The binder covers a stretch of a YlxR family protein from Glycomyces where strands, loops and helices meet, with exposed hydrophobic side chains set among polar and charged ones. It is a 76-residue minibinder that presents four strands and a long loop to this surface. Structures and binding outcomes here all come from computation, with nothing measured.

Target: MGSQRDAAVVRTCVGCRRRASASELLRVVVQRIEGSQNLLVPDPHRRLSGRGAHVHHDSNCLDQAVRKRAFTRALRIEGTVDVAAVRTLVESESAERPTPAHEKQVWTE

Starting binder: QFYRIQKVGNRYIAIELSFMKNEREAKRKAKEKVKKYRKKGFKIEKIIIQPPPYSSKRRPGGSYYYLILASKKLNQ

Computed backbone of the complex, before any changes:
Amino acid sequence: MGSQRDAAVVRTCVGCRRRASASELLRVVVQRIEGSQNLLVPDPHRRLSGRGAHVHHDSNCLDQAVRKRAFTRALRIEGTVDVAAVRTLVESESAERPTPAHEKQVWTE
Amino acid sequence: QFYRIQKVGNRYIAIELSFMKNEREAKRKAKEKVKKYRKKGFKIEKIIIQPPPYSSKRRPGGSYYYLILASKKLNQ
């Protein structure tokens, strides 16, 4: 009975600062570790609670976010931010992606 | 597949991410790995089982993934 909204929500990529549909961006949340150590956890379906940040599924945007310390600002945290799990997911997606223009499968919701 | 154990402050932090065929396999493998981490003295901090993002099924053997975050305190 309830209506299901498409992912029409717009977010800003913290790497390149461009706006995009939330469905095109990777949400990440933080897991605080002892002291000032923080781990980024990928949340591609936005199921995890807590404050999130958004970044393109793109190593360049991830690199920009790391260089600019954008995750610490967006998530309002202090200390180091370990992005290894997020980078692994993003790079795994890129390495296995065929040419983008030839094959396009879109999940309809 | 990604797996790393690293000393962070006063703890070992283990992160494991692996791709599975479907949700059932991801749950089964994650349960298996959780038992192994606990047997080694790790506390399970977070378990995530999610499908891939809104991309195509271009990965026939990896539609779902699990991520396990676990920690174990260092003894002094």
């Amino acid at each position: 009975m309830g209506s299901q909204r498409d992912a029409a929500v717009v977010r800003t990529c913290v790497g390149c600062r461009r706006r995009a549909s939330a469905s095109e961006l990777l949400r990440v949340v933080v897991q605080r570790i002892e002291g000032s150590q923080n781990l980024l956890v990928p949340d591609p379906h936005r199921r995890l609670s807590g404050r999130g940040a958004h970044v393109h599924h793109d190593s360049n945007c991830l690199d920009q976010a790391v260089r600019k310390r954008a995750f610490t600002r967006a998530l309002r945290i202090e200390g180091t931010v370990d992005v290894a799990a997020v980078r692994t997911l993003v790079e795994s997606e890129s390495a296995e992606r065929p040419t983008p223009a030839h094959e396009k499968q879109v999940w309809t919701e | 597949q990604f797996y790393r154990i690293q000393k962070v402050g006063n703890r070992y932090i283990a992160i494991e991410l692996s791709f599975m065929k479907n949700e059932r396999e991801a749950k089964r493998k994650a349960k298996e790995k959780v038992k192994k981490y606990r047997k080694k003295g790790f506390k399970i901090e977070k378990i995530i089982i999610q499908p891939p993002p809104y991309s195509s099924k271009r990965r026939p053997g990896g539609s779902y993934y699990y991520l396990i975050l676990a920690s174990k305190k260092l003894n002094q």

Each mutant carries one swap and is compared with the working design, the best sequence so far. Swapped positions are always the binder's.

On this prediction, p.Ser55Val would make binding essentially no different. Neither serine nor valine holds a steady target contact from this spot in the long loop, so the extra hydrophobic bulk has no obvious partner. Ser55 stays.

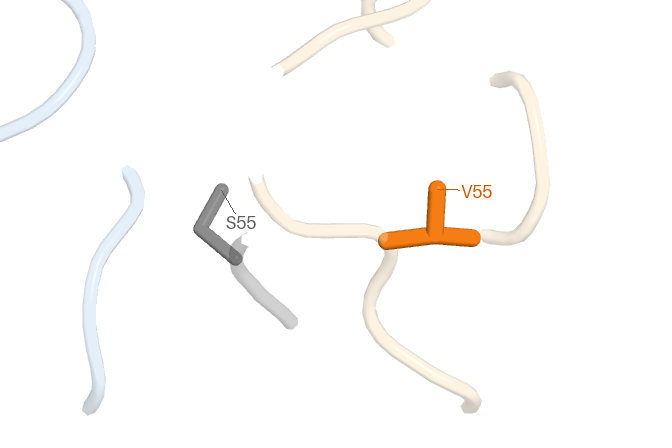
The p.Ser55Val site, with no target residue near enough to draw; close-ups show the old side chain gray, the new one orange and target residues blue. These views use one predicted model apiece and draw its polar contacts as dashes; the text goes by what most predictions agree on, which may be fewer bonds.

The sequence containing p.Tyr65Phe is predicted to bind more tightly. On the fourth strand, tyrosine rests against the target's Pro44, while phenylalanine also reaches Pro42 and Leu89. The pose shifts, and binder Phe2 picks up target Ala84. Dropping the hydroxyl probably lets the ring settle into this nonpolar patch. This becomes the working design.

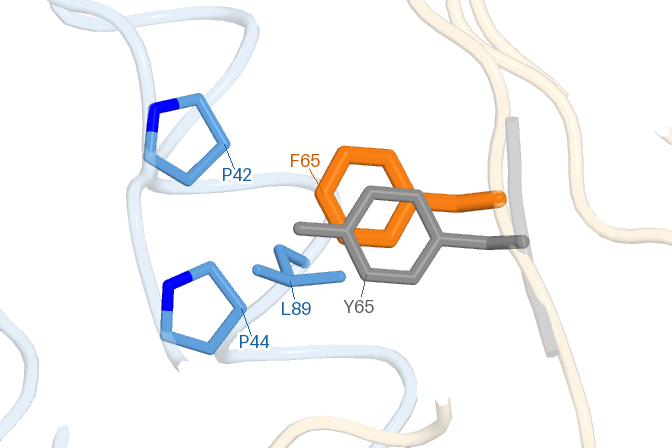
The p.Tyr65Phe swap with target Pro42, Pro44 and Leu89.

The p.Pro53Lys mutant is modelled as binding more tightly than the working design. The loop proline lies against target Pro44 and Leu89. Lysine instead hydrogen-bonds to the backbone of target Ser23, leans on His57 and bonds through its own backbone to Glu93, while binder Ile15 gains target Leu39. A long, flexible side chain seems to reach polar partners that proline cannot. The swap is kept.

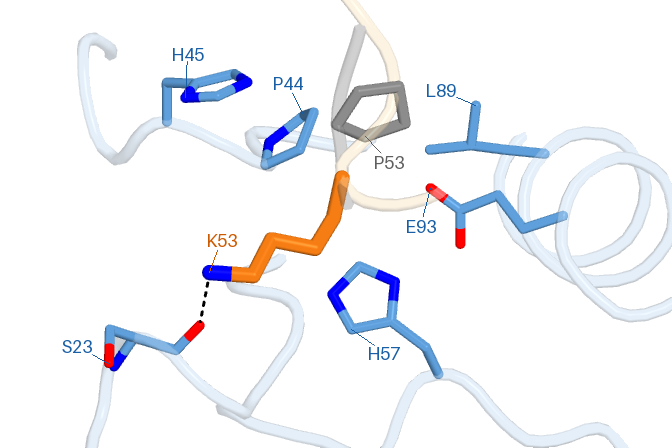
The p.Pro53Lys swap with target Ser23, Pro44, His45, His57, Leu89 and Glu93.

The p.Lys33Arg mutant is expected to bind more avidly than the working design. This position is on the binder's helix, and neither residue has a steady target contact, so the interface does not explain the gain. Arg33 is carried forward.

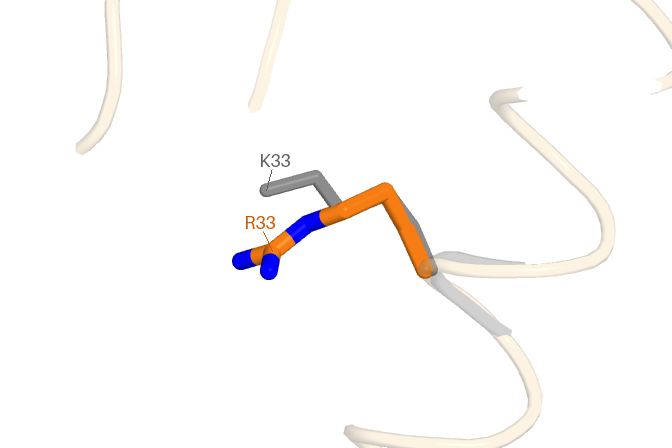
The p.Lys33Arg site, with no target residue near enough to draw.

The binder with p.Ser56Arg is predicted to underperform the working design badly. Serine only grazes target Glu96, and arginine finds no stable partner. Binder Phe19 gains target Thr88, but Lys53 loses both hydrogen bonds and Gln50 its packing against target Asp43. The bulky cation may disturb the surrounding loop. Ser56 stays.

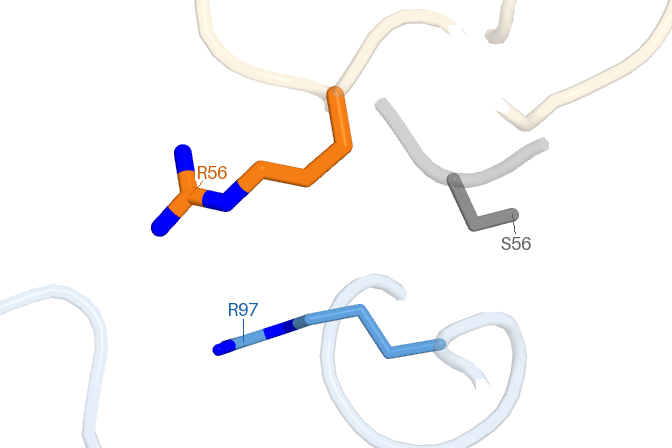
The p.Ser56Arg swap with target Arg97.

Under p.Pro51Asp, computed affinity falls sharply. Aspartate keeps this loop position's packing and backbone hydrogen bond with target His45, but the pose moves. Three binder contacts go: Leu17 with target Ala85, Gln50 with Arg47, and Lys53 with Ser23. A short carboxylate may be poorly accommodated here, although the local contacts do not show why. The swap is dropped.

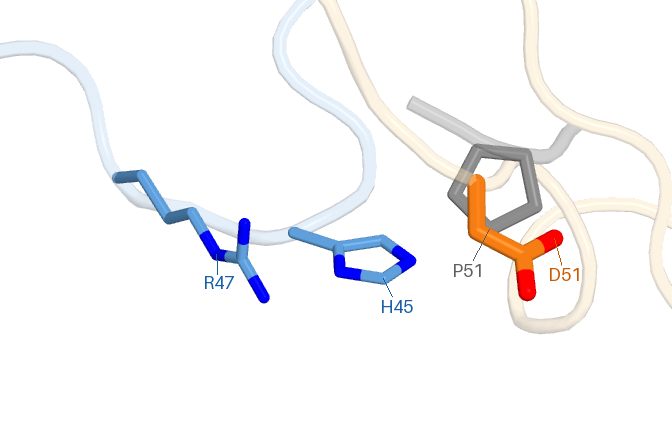
The p.Pro51Asp swap with target His45 and Arg47.

On this prediction, p.Leu17Asn would make binding much weaker. Leucine on the second strand covers Ala85 of a target helix, and asparagine makes no lasting contact. As the pose shifts, binder Phe2, Phe19 and Ile48 lose target Ala84, Ser92 and Val41, respectively. A polar amide is presumably a poor partner for alanine's methyl group. Leu17 stays.

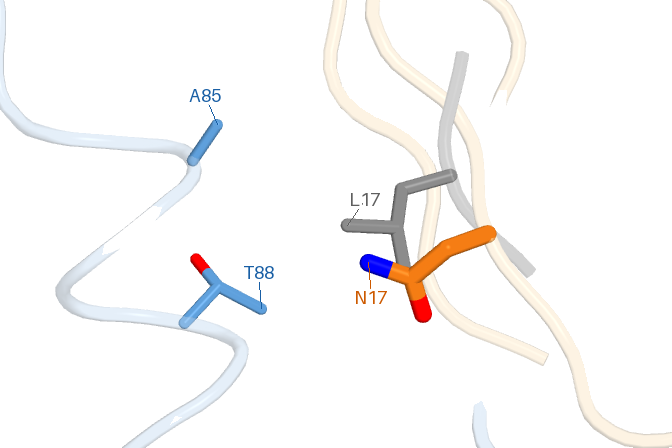
The p.Leu17Asn swap with target Ala85 and Thr88.

The sequence containing p.Leu67Ile is expected to bind far more loosely. From the fourth strand, leucine touches target Val41 and Pro42, whereas isoleucine keeps only Pro42. In the altered pose, binder Leu17 gains target Thr88, but Phe65 loses Pro42, Gln50 its Asp43 packing and Lys53 its Glu93 bond. These isomers are similarly hydrophobic, so branching near the backbone is the likely problem. Leu67 stays.

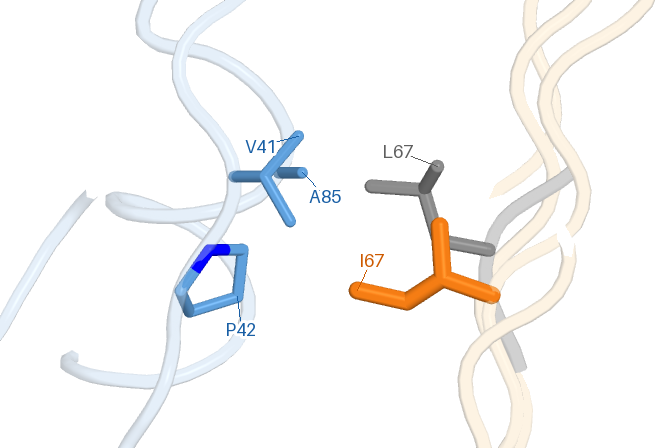
The p.Leu67Ile swap with target Val41, Pro42 and Ala85.

The p.Phe65Arg mutant is predicted to bind much less tightly than the working design. Phenylalanine fills the patch formed by target Pro42, Pro44 and Leu89. With arginine, the model cannot place the binder reliably, so there are no new contacts to read. A charge would plausibly suit this patch even less than tyrosine's hydroxyl does. Phe65 stays.

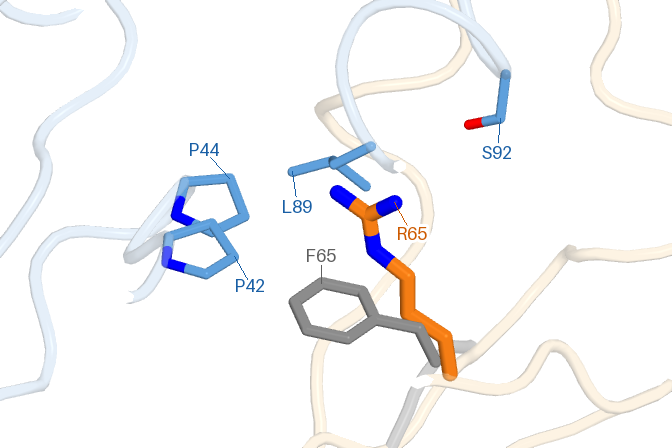
The p.Phe65Arg mutant laid onto the earlier pose, with target Pro42, Pro44, Leu89 and Ser92.

The p.Ser56Pro mutant is expected to bind less avidly than the working design. Serine's glancing contact with target Glu96 gives way to equally faint ones with Ser92 and Glu93, and binder Leu67 loses target Val41. Together with the arginine result, this suggests the loop prefers a small residue that leaves its backbone free. The swap is dropped.

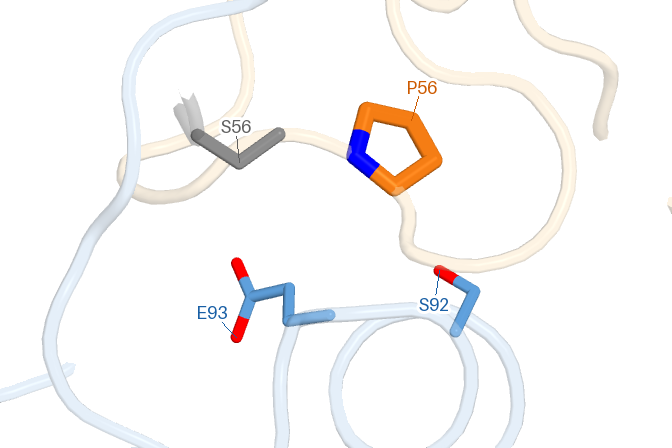
The p.Ser56Pro swap with target Ser92 and Glu93.

The binder with p.Gln50Glu falls far short of the working design in the model. Gln50, on the third strand, hydrogen-bonds to target Asp43 and the His45 backbone, and nestles against those residues, Pro44 and Arg47. Glutamate yields no dependable pose. It has nearly the same shape, but lacks the amide's hydrogen-bond donor and would probably repel Asp43. Gln50 stays.

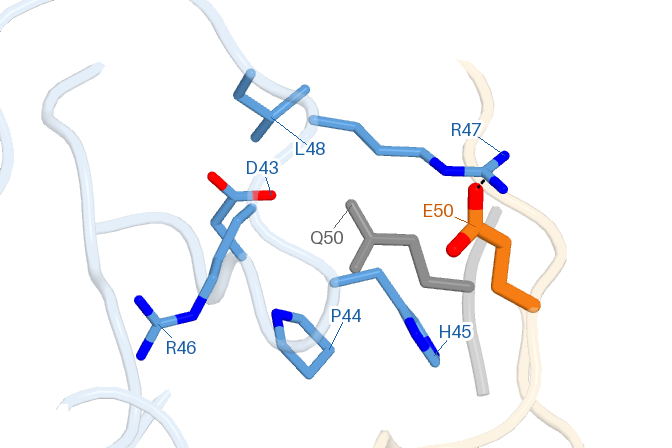
The p.Gln50Glu swap with target Asp43, Pro44, His45, Arg46, Arg47 and Leu48.

Under p.Arg4Tyr, predicted affinity drops steeply. Arginine on the first strand forms a salt bridge with target Asp82, and the tyrosine mutant's placement is too uncertain to interpret. A neutral ring cannot replace that charge pair, which may help locate the binder. Arg4 stays.

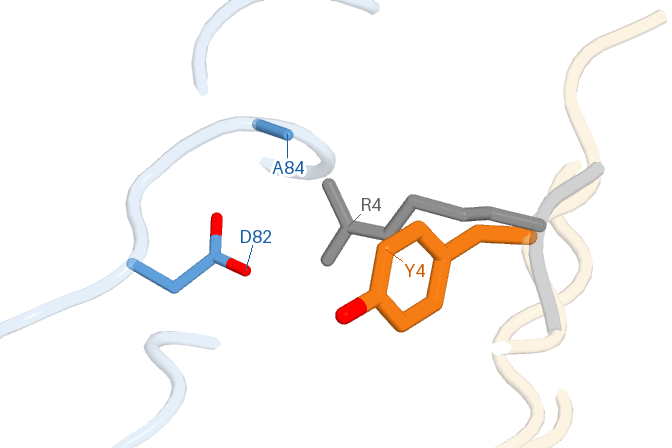
The p.Arg4Tyr mutant laid onto the earlier pose, with target Asp82 and Ala84.

On this prediction, p.Val8Thr would leave binding about the same. Valine on the first strand touches target Ile33 and Gln37. Threonine keeps Gln37 and adds a backbone hydrogen bond to Ser36. Binder Arg11 also bonds to the backbone of target Glu34, Glu45 meets Ile33, and Leu67 meets Ala85, all without net benefit. This site seems to accept either of these similarly shaped residues. Val8 stays.

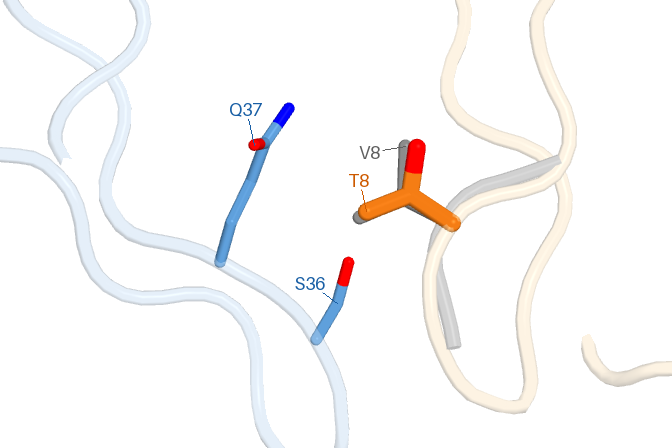
The p.Val8Thr swap with target Ser36 and Gln37.

The sequence containing p.Tyr54Phe is modelled as binding far more loosely. The loop tyrosine lies against target His57 and Glu93, with a backbone hydrogen bond to the latter, and phenylalanine retains only His57. Binder Lys53 gains a bond to the backbone of target Pro44 and Arg59 reaches Ser92, while Leu67 loses Val41. The lost bond is from the main chain, so the hydroxyl may help indirectly by seating the ring in these polar surroundings. Tyr54 stays.

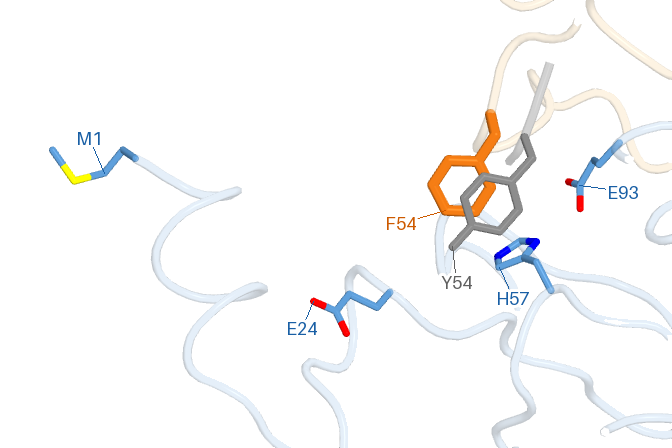
The p.Tyr54Phe swap with target Met1, Glu24, His57 and Glu93.

The p.Glu45Lys mutant is predicted to bind much less tightly than the working design. Neither residue makes a steady target contact from this third-strand position, though binder Gln50 loses its packing on target Asp43 and Leu67 loses Val41. The charge reversal could matter in an already lysine-rich binder, but the contacts offer no clear explanation. Glu45 stays.

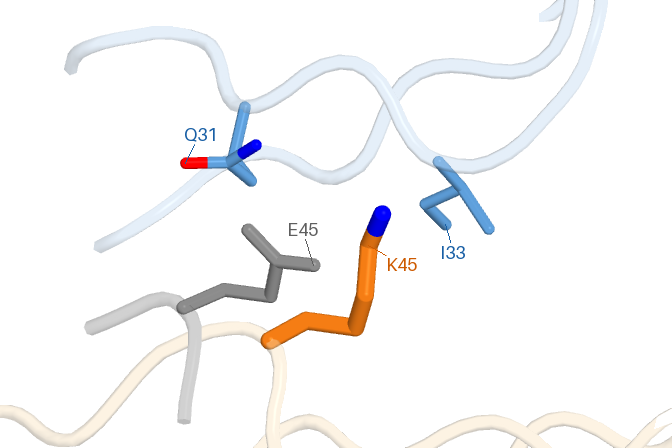
The p.Glu45Lys swap with target Gln31 and Ile33.

The p.Pro51Gln mutant is expected to bind about as well as the working design. Glutamine preserves the packing and backbone bond with target His45. Binder Pro52 gains target Leu89 and Arg59 bonds to the Ser92 backbone, while Leu67 loses Val41. The proline ring thus seems dispensable, which points to charge or short reach as aspartate's difficulty. Pro51 stays.

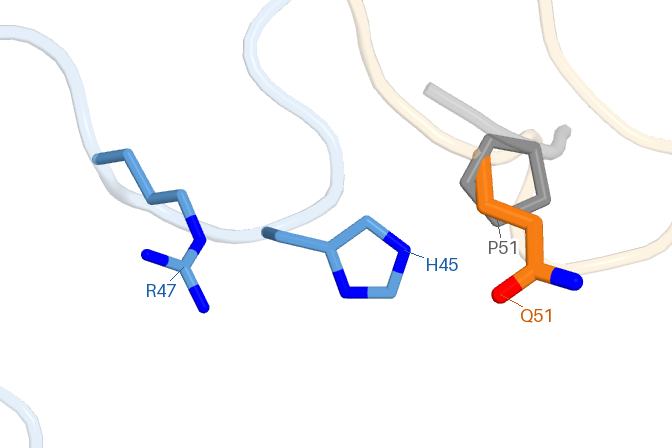
The p.Pro51Gln swap with target His45 and Arg47.

The binder with p.Ile15Gln is predicted to outbind the working design. Isoleucine on the second strand touches target Leu39, and glutamine keeps that contact while hydrogen-bonding to Asp82. Binder Val8 gains a backbone bond to target Ser36, and Asn10 meets Gly35 with a backbone-to-backbone bond. Glutamine seems suited to this boundary, offering methylenes to the leucine and an amide to the acid. Binder Leu67 again loses target Val41, so that loss alone is unlikely to explain the weaker mutants. The swap is kept.

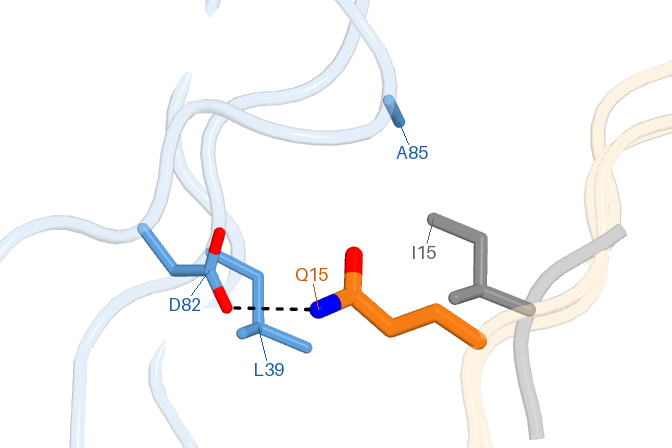
The p.Ile15Gln swap with target Leu39, Asp82 and Ala85.

The best design overall combines p.Tyr65Phe, p.Pro53Lys, p.Lys33Arg and p.Ile15Gln. It has a confidently modelled interface and is predicted to bind far better than the starting binder.

Final binder: QFYRIQKVGNRYIAQELSFMKNEREAKRKAKERVKKYRKKGFKIEKIIIQPPKYSSKRRPGGSYFYLILASKKLNQ

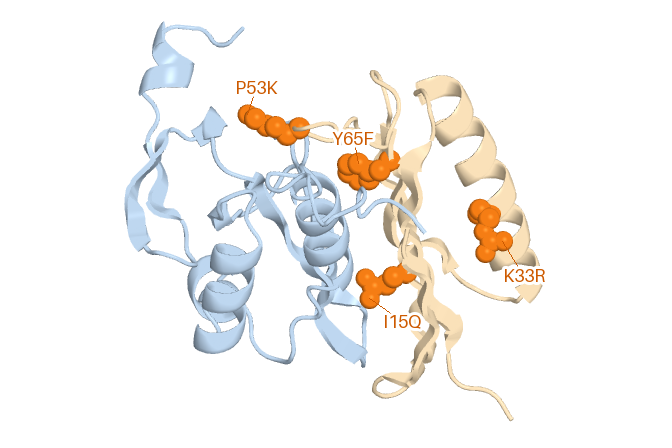
The final complex, target pale blue and binder pale orange, with side chains that differ from the start as orange spheres.

The predictions favor a hydrophobic center on the binder: Phe65 against the target's Pro42, Pro44 and Leu89, Leu67 against Pro42, and Leu17 over Ala85. Around it, they favor hydrogen-bond donors facing the target's acids, with Gln50 at Asp43 and both Arg4 and Gln15 at Asp82. In the binder's long loop they prefer Lys53 reaching target Ser23, Tyr54 beside His57 and Glu93, and a small serine at 56. Arg33 and Glu45 are preferred for reasons the contacts leave unclear, while binder positions 8, 51 and 55 tolerate threonine, glutamine and valine, respectively.

The models argue against polar or charged side chains at binder positions 17 and 65, acids at 50 and 51, isoleucine at 67, arginine or proline at 56, and losing the positive charge at 4. Even the tyrosine hydroxyl depends on its setting: the predictions favor removing it at 65, against the target's nonpolar patch, and keeping it at 54, among polar residues.